# Nanobody substitutions against a phosphocholine cytidylyltransferase family protein

The target is a phosphocholine cytidylyltransferase family protein from the Bacteroidota/Chlorobiota group.

Target sequence: MTTAVILAAGTATRLRPLTNNIPKCLLKVGGKSLLQRNLESLKDNCIQRVVIVTGFLEEMIHAAVRSMNLGLEVEFITNPAYDQTNNNHSLWLARPAVSGHDIVLLDADILFDRRILSHLLASTHDDALVIRRSDSLGHEEIKCELDANDAVLHIGKHLDPRTSAGESLGIEKFSAHTSTKLFDVLSRRHVINEFYEASFQEVIDAGATIYAVDSRGLPCAEIDTPDDLQHADELAKKLT

Starting nanobody, numbered sequentially along the chain: EVQLVESGGGLVQAGGSLRLSCVASGITLDDDITAWYRQPPGNERDWVATIFERLTNYADSVKGRFTVSRDNAKNTLYLQMNSLEPEDTATYYCWDNGKNIWGQGTLVTVSS

The two are predicted to dock like this:
Amino acid sequence: MTTAVILAAGTATRLRPLTNNIPKCLLKVGGKSLLQRNLESLKDNCIQRVVIVTGFLEEMIHAAVRSMNLGLEVEFITNPAYDQTNNNHSLWLARPAVSGHDIVLLDADILFDRRILSHLLASTHDDALVIRRSDSLGHEEIKCELDANDAVLHIGKHLDPRTSAGESLGIEKFSAHTSTKLFDVLSRRHVINEFYEASFQEVIDAGATIYAVDSRGLPCAEIDTPDDLQHADELAKKLT
Amino acid sequence: EVQLVESGGGLVQAGGSLRLSCVASGITLDDDITAWYRQPPGNERDWVATIFERLTNYADSVKGRFTVSRDNAKNTLYLQMNSLEPEDTATYYCWDNGKNIWGQGTLVTVSS
Repeated sequence: MTTAVILAAGTATRLRPLTNNIPKCLLKVGGKSLLQRNLESLKDNCIQRVVIVTGFLEEMIHAAVRSMNLGLEVEFITNPAYDQTNNNHSLWLARPAVSGHDIVLLDADILFDRRILSHLLASTHDDALVIRRSDSLGHEEIKCELDANDAVLHIGKHLDPRTSAGESLGIEKFSAHTSTKLFDVLSRRHVINEFYEASFQEVIDAGATIYAVDSRGLPCAEIDTPDDLQHADELAKKLT
Repeated sequence: EVQLVESGGGLVQAGGSLRLSCVASGITLDDDITAWYRQPPGNERDWVATIFERLTNYADSVKGRFTVSRDNAKNTLYLQMNSLEPEDTATYYCWDNGKNIWGQGTLVTVSS
């Protein structure tokens, strides 16, 4: 049984003033919040149990999920240090709730076509992450370098855009076996203020294989700026 | 046809009170996160107060003086502003998360 983990603890300073007192994941795009879209995509892919790591304005997230009435089994875990920690710490906090399960890991700030998740889950590789291939990567993206078989060699923001195959979208699956290794790495790294991809890299360096699954040109976007939000409404019209 | 219309602004002496209204048409506010923002002259728009269901939150500068409420039967968002200060002078806008839309604004001027 696969359990989803959604990381929704953070603040959204680049979307202020809108996000001064509204969690980013509750901003609506095309009439539905990012969080609602994520939960509906999980439900449509037969994932019934969801762990949401919350922090900033978590009471609003609780109320919103209750109002959605999706029939999912939702567990909330608080990151009380959301303003002093990064997403690796939020992921670490989810560990007690995912013991013995395969996981799907989602960032709360991405708008994506639900078929991207369907393709990830249908992959024959037990451990995989979604990439969007691009010739025009910048320094802000989480980049991936791949081998000839699409296994991830390196993942991180500091990678050379010219040698990178694409951008990681924050949509991953891990087998129970690999997630156990990942949480062992996080037991040491969760105190470092860094993105969780550093922990993915350590698991890869230790011998795990995580494969890249192509988004295949399906609609997706990270929502981080007002321009992103405006484009997101247009993107939402293309979603199925 | 979707619009938010603010009213209730005006000139008031420091220490006074005003009640702003925001009437929605073409949408229902009941299910939405809705908020008040303000734009002081020559400045950027600042968040003031938010309401969702029974949850309310306020900017520190107005906490204890301003109260946001919503009348779902009238599809109307309110802002009760008490103990007004000259620093509260601004155009006040309502915002609806559901359609990501703004009203036209209502000007509040607080004289010293």

All structures and binding outcomes here are computed predictions, not experimental measurements.

## Around the target's Lys28

The first step combines Asp32Pro and Gly98Ser. The binder's Asp32 forms a salt bridge with target Lys28, while Gly98 grazes Lys28 and Gly31. The variant scores far below the starting design, which remains the incumbent, and has no reliable modelled placement. Proline removes the charge and constrains CDR1, a plausible cause, although the serine may contribute.

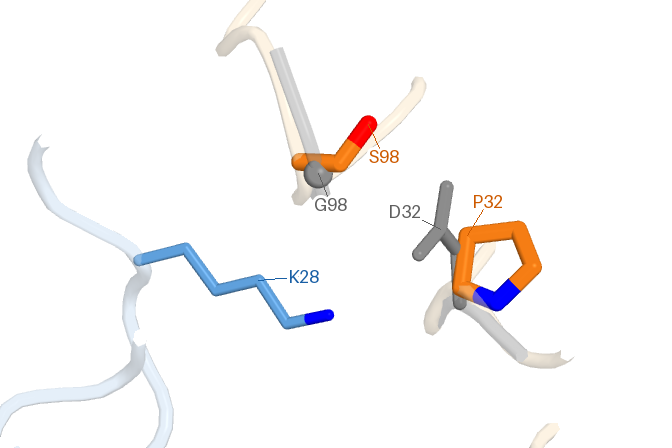
Asp32Pro and Gly98Ser near target Lys28, with old side chains gray, new ones orange and target residues blue. Dashes in these pictures mark polar contacts in a single prediction; some don't hold up in repeat predictions, and the text doesn't count them.

Next come Asn57Gln, Asn97Lys and Asn100Gln. Binder Asn97 lies against target Lys28 and hydrogen-bonds to the backbone of Leu26 and Lys28. Asn57 brushes target Leu57 and Met60, and Asn100 brushes Leu18 and Leu229. The set is predicted to destabilize the complex severely, leaving its geometry uncertain. Lysine probably cannot reproduce the short amide's hydrogen bonds, and it brings positive charge toward Lys28.

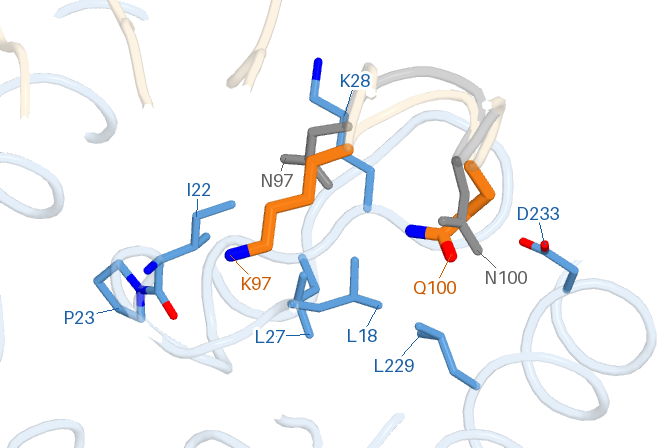
Asn97Lys and Asn100Gln overlaid on the incumbent's pose, near target Leu18, Lys28 and Leu229.

Glu53Val and Asn97Met replace a salt bridge to target Arg66 and the same backbone-binding asparagine. This variant is a much poorer predicted binder, with no dependable pose. Neither new side chain can supply the original polar interaction, so either loss could matter.

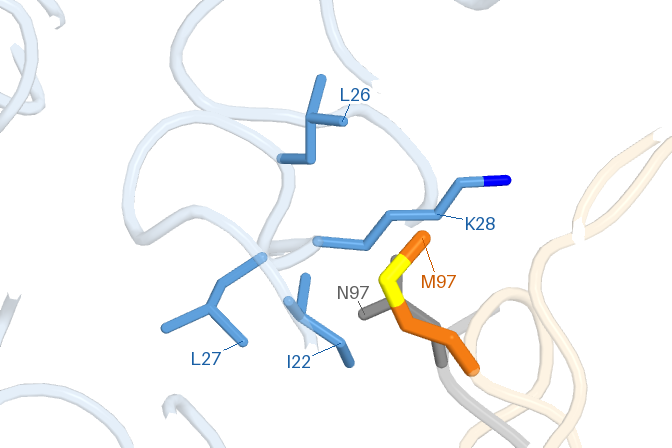
Asn97Met beside target Ile22, Leu26, Leu27 and Lys28.

## Lys28 and the Leu57–Met60 surface

Asp32Glu lengthens the binder's partner for Lys28, and Asn57Tyr replaces a residue that only skims target Leu57 and Met60. The pair outperforms the incumbent in silico and is carried forward. Glu32 keeps the salt bridge, and Tyr57 now rests against both hydrophobic residues. The ring likely covers nonpolar surface that asparagine leaves exposed, though its effect is not isolated.

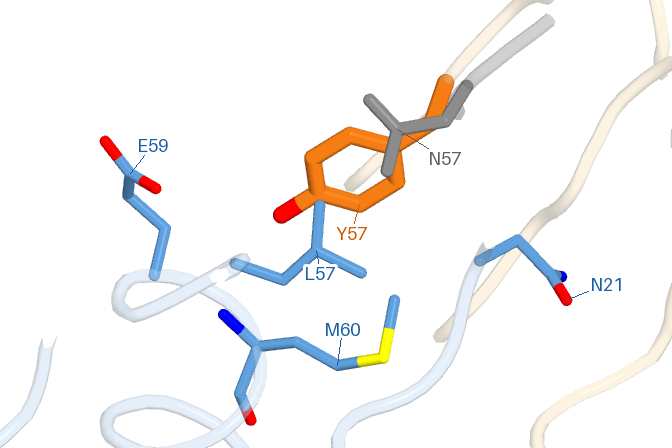
Asn57Tyr among target Asn21, Leu57, Glu59 and Met60.

The following step reverses one substitution with Glu32Asp and adds Gly98Val. Glu32 pairs with target Lys28, which Gly98 only just reaches. Binding is predicted to weaken, and the incumbent stands. Asp32 retains the salt bridge and lies against the lysine, Val98 makes only glancing contacts, and binder Asn97 loses its contact with target Ile22. The shorter acid or the branched valine may shift the loops.

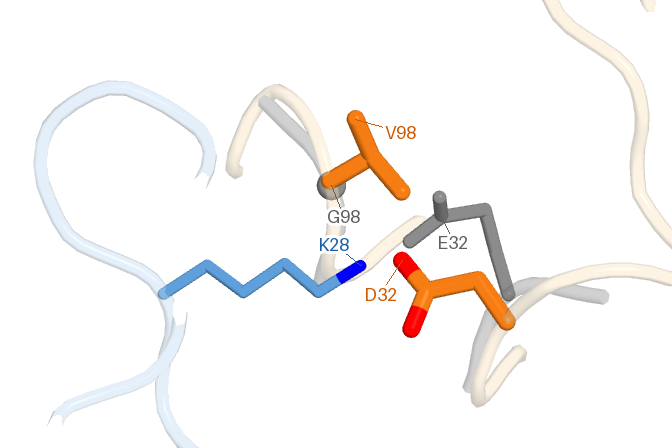
Glu32Asp and Gly98Val around target Lys28.

## The helix from Glu59 to Ser67

Glu53Pro, Leu55Arg and Tyr57Ile all fall in CDR2. In the incumbent, Glu53 merely skirts target Ala63, Arg66 and Ser67, Leu55 sits on Glu59 and Met60, and Tyr57 covers Leu57 and Met60. The variant underperforms badly in silico and cannot be placed with confidence. Proline may distort the loop while the other substitutions disturb the hydrophobic cover over Met60.

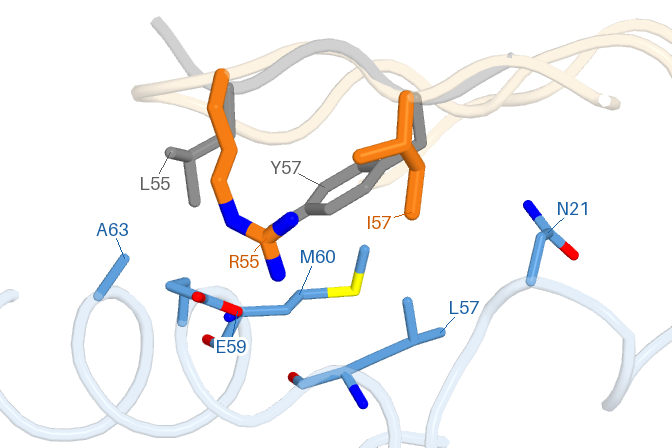
Tyr57Ile and Leu55Arg overlaid on the incumbent's pose, near target Leu57, Glu59 and Met60.

Leu55Ile and Tyr57Asn revisit the two binder residues on target Met60, together with Asn100Val at a marginal contact with Leu18 and Leu229. The result scores below the incumbent. Ile55 preserves leucine's contacts, Val100 just reaches Lys28, and Asn57 again only skims Leu57 and Met60. Losing the ring is the likeliest cost, consistent with the earlier gain.

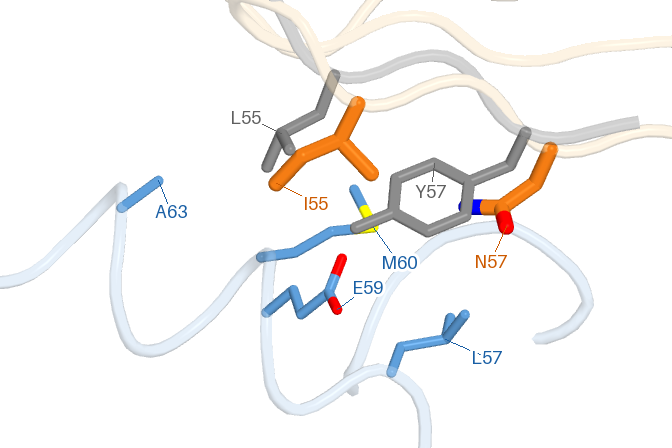
Leu55Ile and Tyr57Asn facing target Leu57, Glu59, Met60 and Ala63.

Asp30Glu, Glu53Leu and Thr56Leu follow. Binder positions 30 and 56 have no persistent target contact, and Glu53 is only loosely associated with the helix. The variant is a better predicted binder and becomes the incumbent. Leu53 settles against target Ala63, Glu30 and Leu56 remain unengaged, and binder Thr50 loses its contact with Asn21. A nonpolar contact may be worth more here than an acid that no longer pairs with Arg66, although the other substitutions could act indirectly.

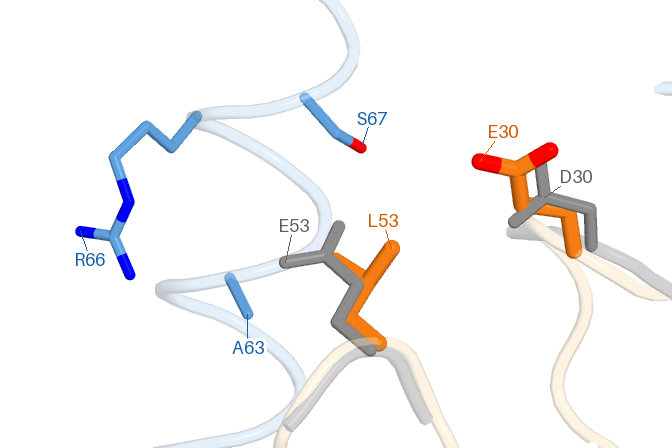
Glu53Leu and Asp30Glu, shown with target Ala63, Arg66 and Ser67.

## The surface around Leu18, Ile22 and Leu26

Ile33Gln, Tyr57Phe and Asn97Met are tested together. Binder Ile33 nestles among target Ile22, Leu26 and Met60, Tyr57 covers Leu57 and Met60, and Asn97 binds the backbone of Leu26 and Lys28. The combination is predicted to weaken binding greatly, and no trustworthy pose emerges. Placing an amide in a hydrophobic patch and removing one from the backbone both seem more disruptive than losing tyrosine's hydroxyl.

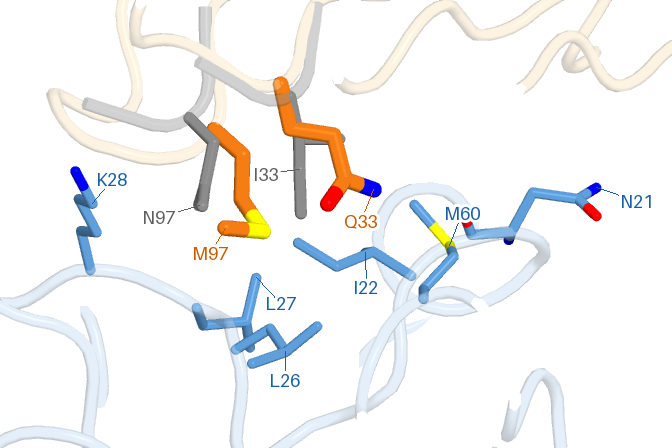
Asn97Met and Ile33Gln overlaid on the incumbent's pose, near target Ile22, Leu26, Lys28 and Met60.

Glu32Gln neutralizes the partner of target Lys28, while Trp95Phe shrinks the ring lying on Leu18 and Ile22. This pair underperforms the incumbent in silico. Gln32 hydrogen-bonds to the lysine, Phe95 keeps both hydrophobic partners, and binder Thr50 regains contact with Asn21. The lost charge, the smaller ring or both could explain the decline.

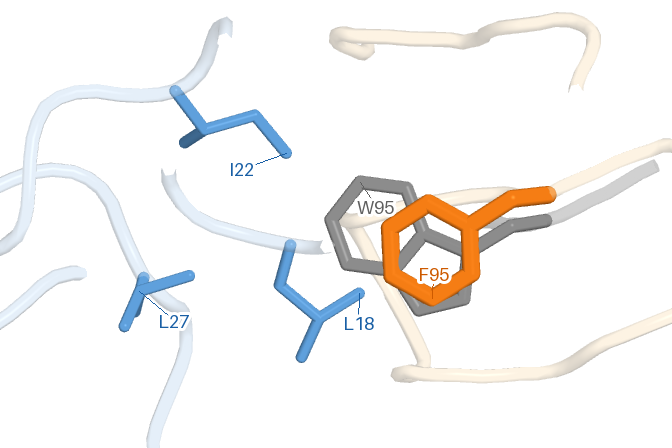
Trp95Phe against target Leu18, Ile22 and Leu27.

## The Met60 helix and the neighboring loop

Phe52Leu and Leu55Gly reduce two CDR2 side chains. Phe52 spans target Met60, Ala63 and Ala64, and Leu55 contacts Glu59 and Met60. The variant scores far below the incumbent, with its position on the target unresolved. Together the substitutions probably strip too much nonpolar surface from around Met60.

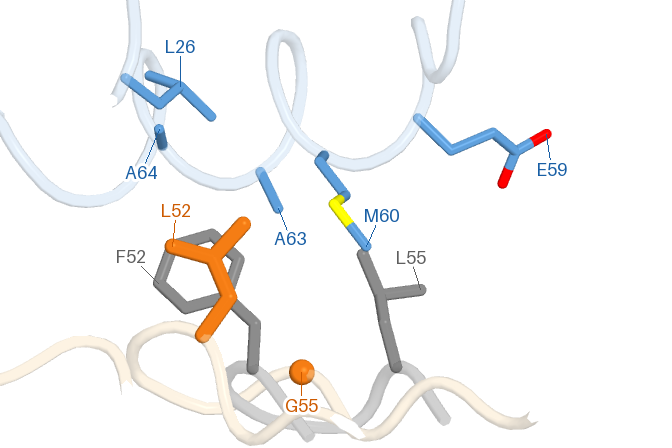
Phe52Leu and Leu55Gly beside target Glu59, Met60, Ala63 and Ala64.

Glu32Trp, Tyr57Asn and Trp95Tyr alter the Lys28 salt bridge, the cover over target Leu57 and Met60, and the ring on Leu18 and Ile22, respectively. They are predicted to destabilize the complex markedly. Trp32 lies against target Leu26, Lys28 and Ser33 and hydrogen-bonds to the Leu26 backbone, a bond that binder Asn97 loses. Asn57 makes little contact, Tyr95 misses Ile22, and Phe52 leaves Ala63. The bulky tryptophan may displace its neighbors, compounding the other losses.

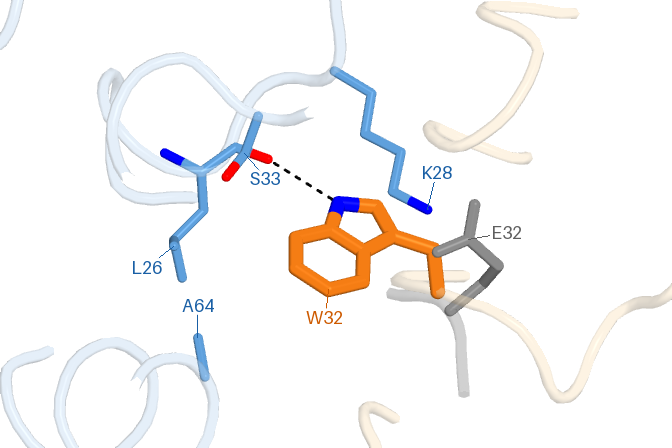
Glu32Trp among target Leu26, Lys28, Ser33 and Ala64.

Asp31Gly, Leu53Met and Arg54Glu involve two binder residues with no lasting target contact and the leucine on target Ala63. The set is predicted to strengthen binding and is retained in the new incumbent. Met53 reaches Ser67 as well as Ala63, and binder Thr50 again contacts Asn21. Methionine's longer, flexible chain may follow the helix better. Gly31 and Glu54 stay unengaged, so the contacts do not explain any share they have in the gain.

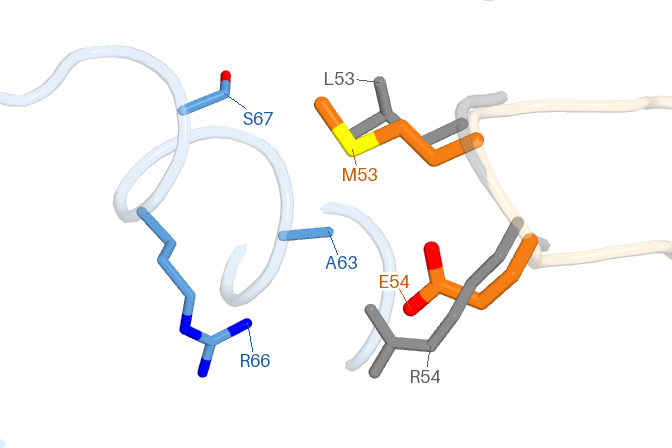
Leu53Met and Arg54Glu, shown with target Ala63, Arg66 and Ser67.

Ile33Phe, Ala35Gln and Phe52Tyr each enlarge a binder side chain. Ile33 fits among target Ile22, Leu26 and Met60, Ala35 grazes Asn21, and Phe52 lies over Met60, Ala63 and Ala64. The variant is a far poorer predicted binder and lacks a convincing pose. Crowding is a reasonable inference, though no single substitution can be blamed.

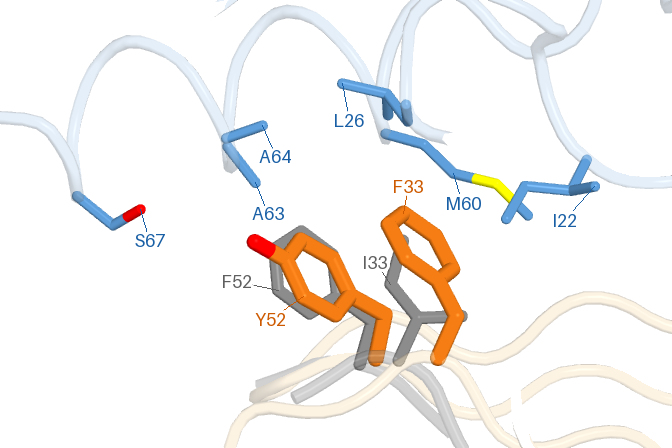
Phe52Tyr and Ile33Phe near target Ile22, Leu26, Met60, Ala63 and Ala64.

## What the predictions favor

The best design carries Asp30Glu, Asp31Gly, Asp32Glu, Glu53Met, Arg54Glu, Thr56Leu and Asn57Tyr. It scores far above the start, with a confidently predicted interface.

Final sequence: EVQLVESGGGLVQAGGSLRLSCVASGITLEGEITAWYRQPPGNERDWVATIFMELLYYADSVKGRFTVSRDNAKNTLYLQMNSLEPEDTATYYCWDNGKNIWGQGTLVTVSS

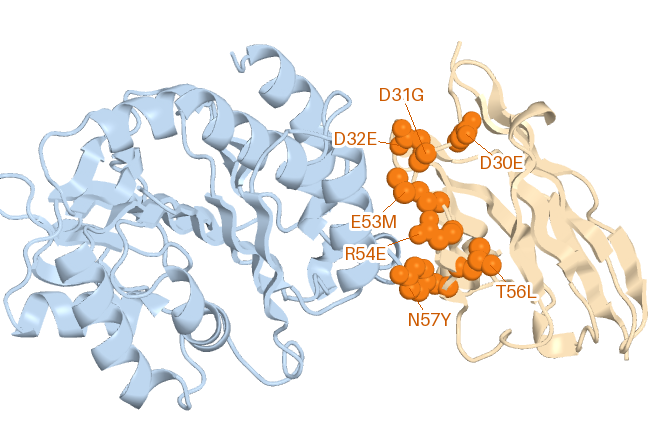
The whole final complex, with the target pale blue, the binder pale orange and side chains that differ from the start as orange spheres.

The predictions favor close hydrophobic cover around target Met60, supplied by the binder's Ile33, Phe52, Leu55 and Tyr57. A flexible nonpolar residue at position 53, such as methionine, extends that cover to Ala63 and Ser67. At target Lys28, they favor an acid at binder position 32, with glutamate in the best design, and Asn97 to hydrogen-bond to the backbone.

Binder Trp95 and Trp102 provide large rings over target Leu18. Tyr37 hydrogen-bonds to the backbone of Pro17 and Leu18, Trp47 rests on Asn20 and Asn21, and both Tyr37 and Thr50 hydrogen-bond to Asn21. Of these five binder residues, only Trp95 is ever varied.

Because every step combines substitutions, the cautions are provisional. The predictions argue against replacing Asn97, removing the charge at 32, putting a polar or bulkier residue at 33, shrinking Trp95, or thinning the cover over target Met60.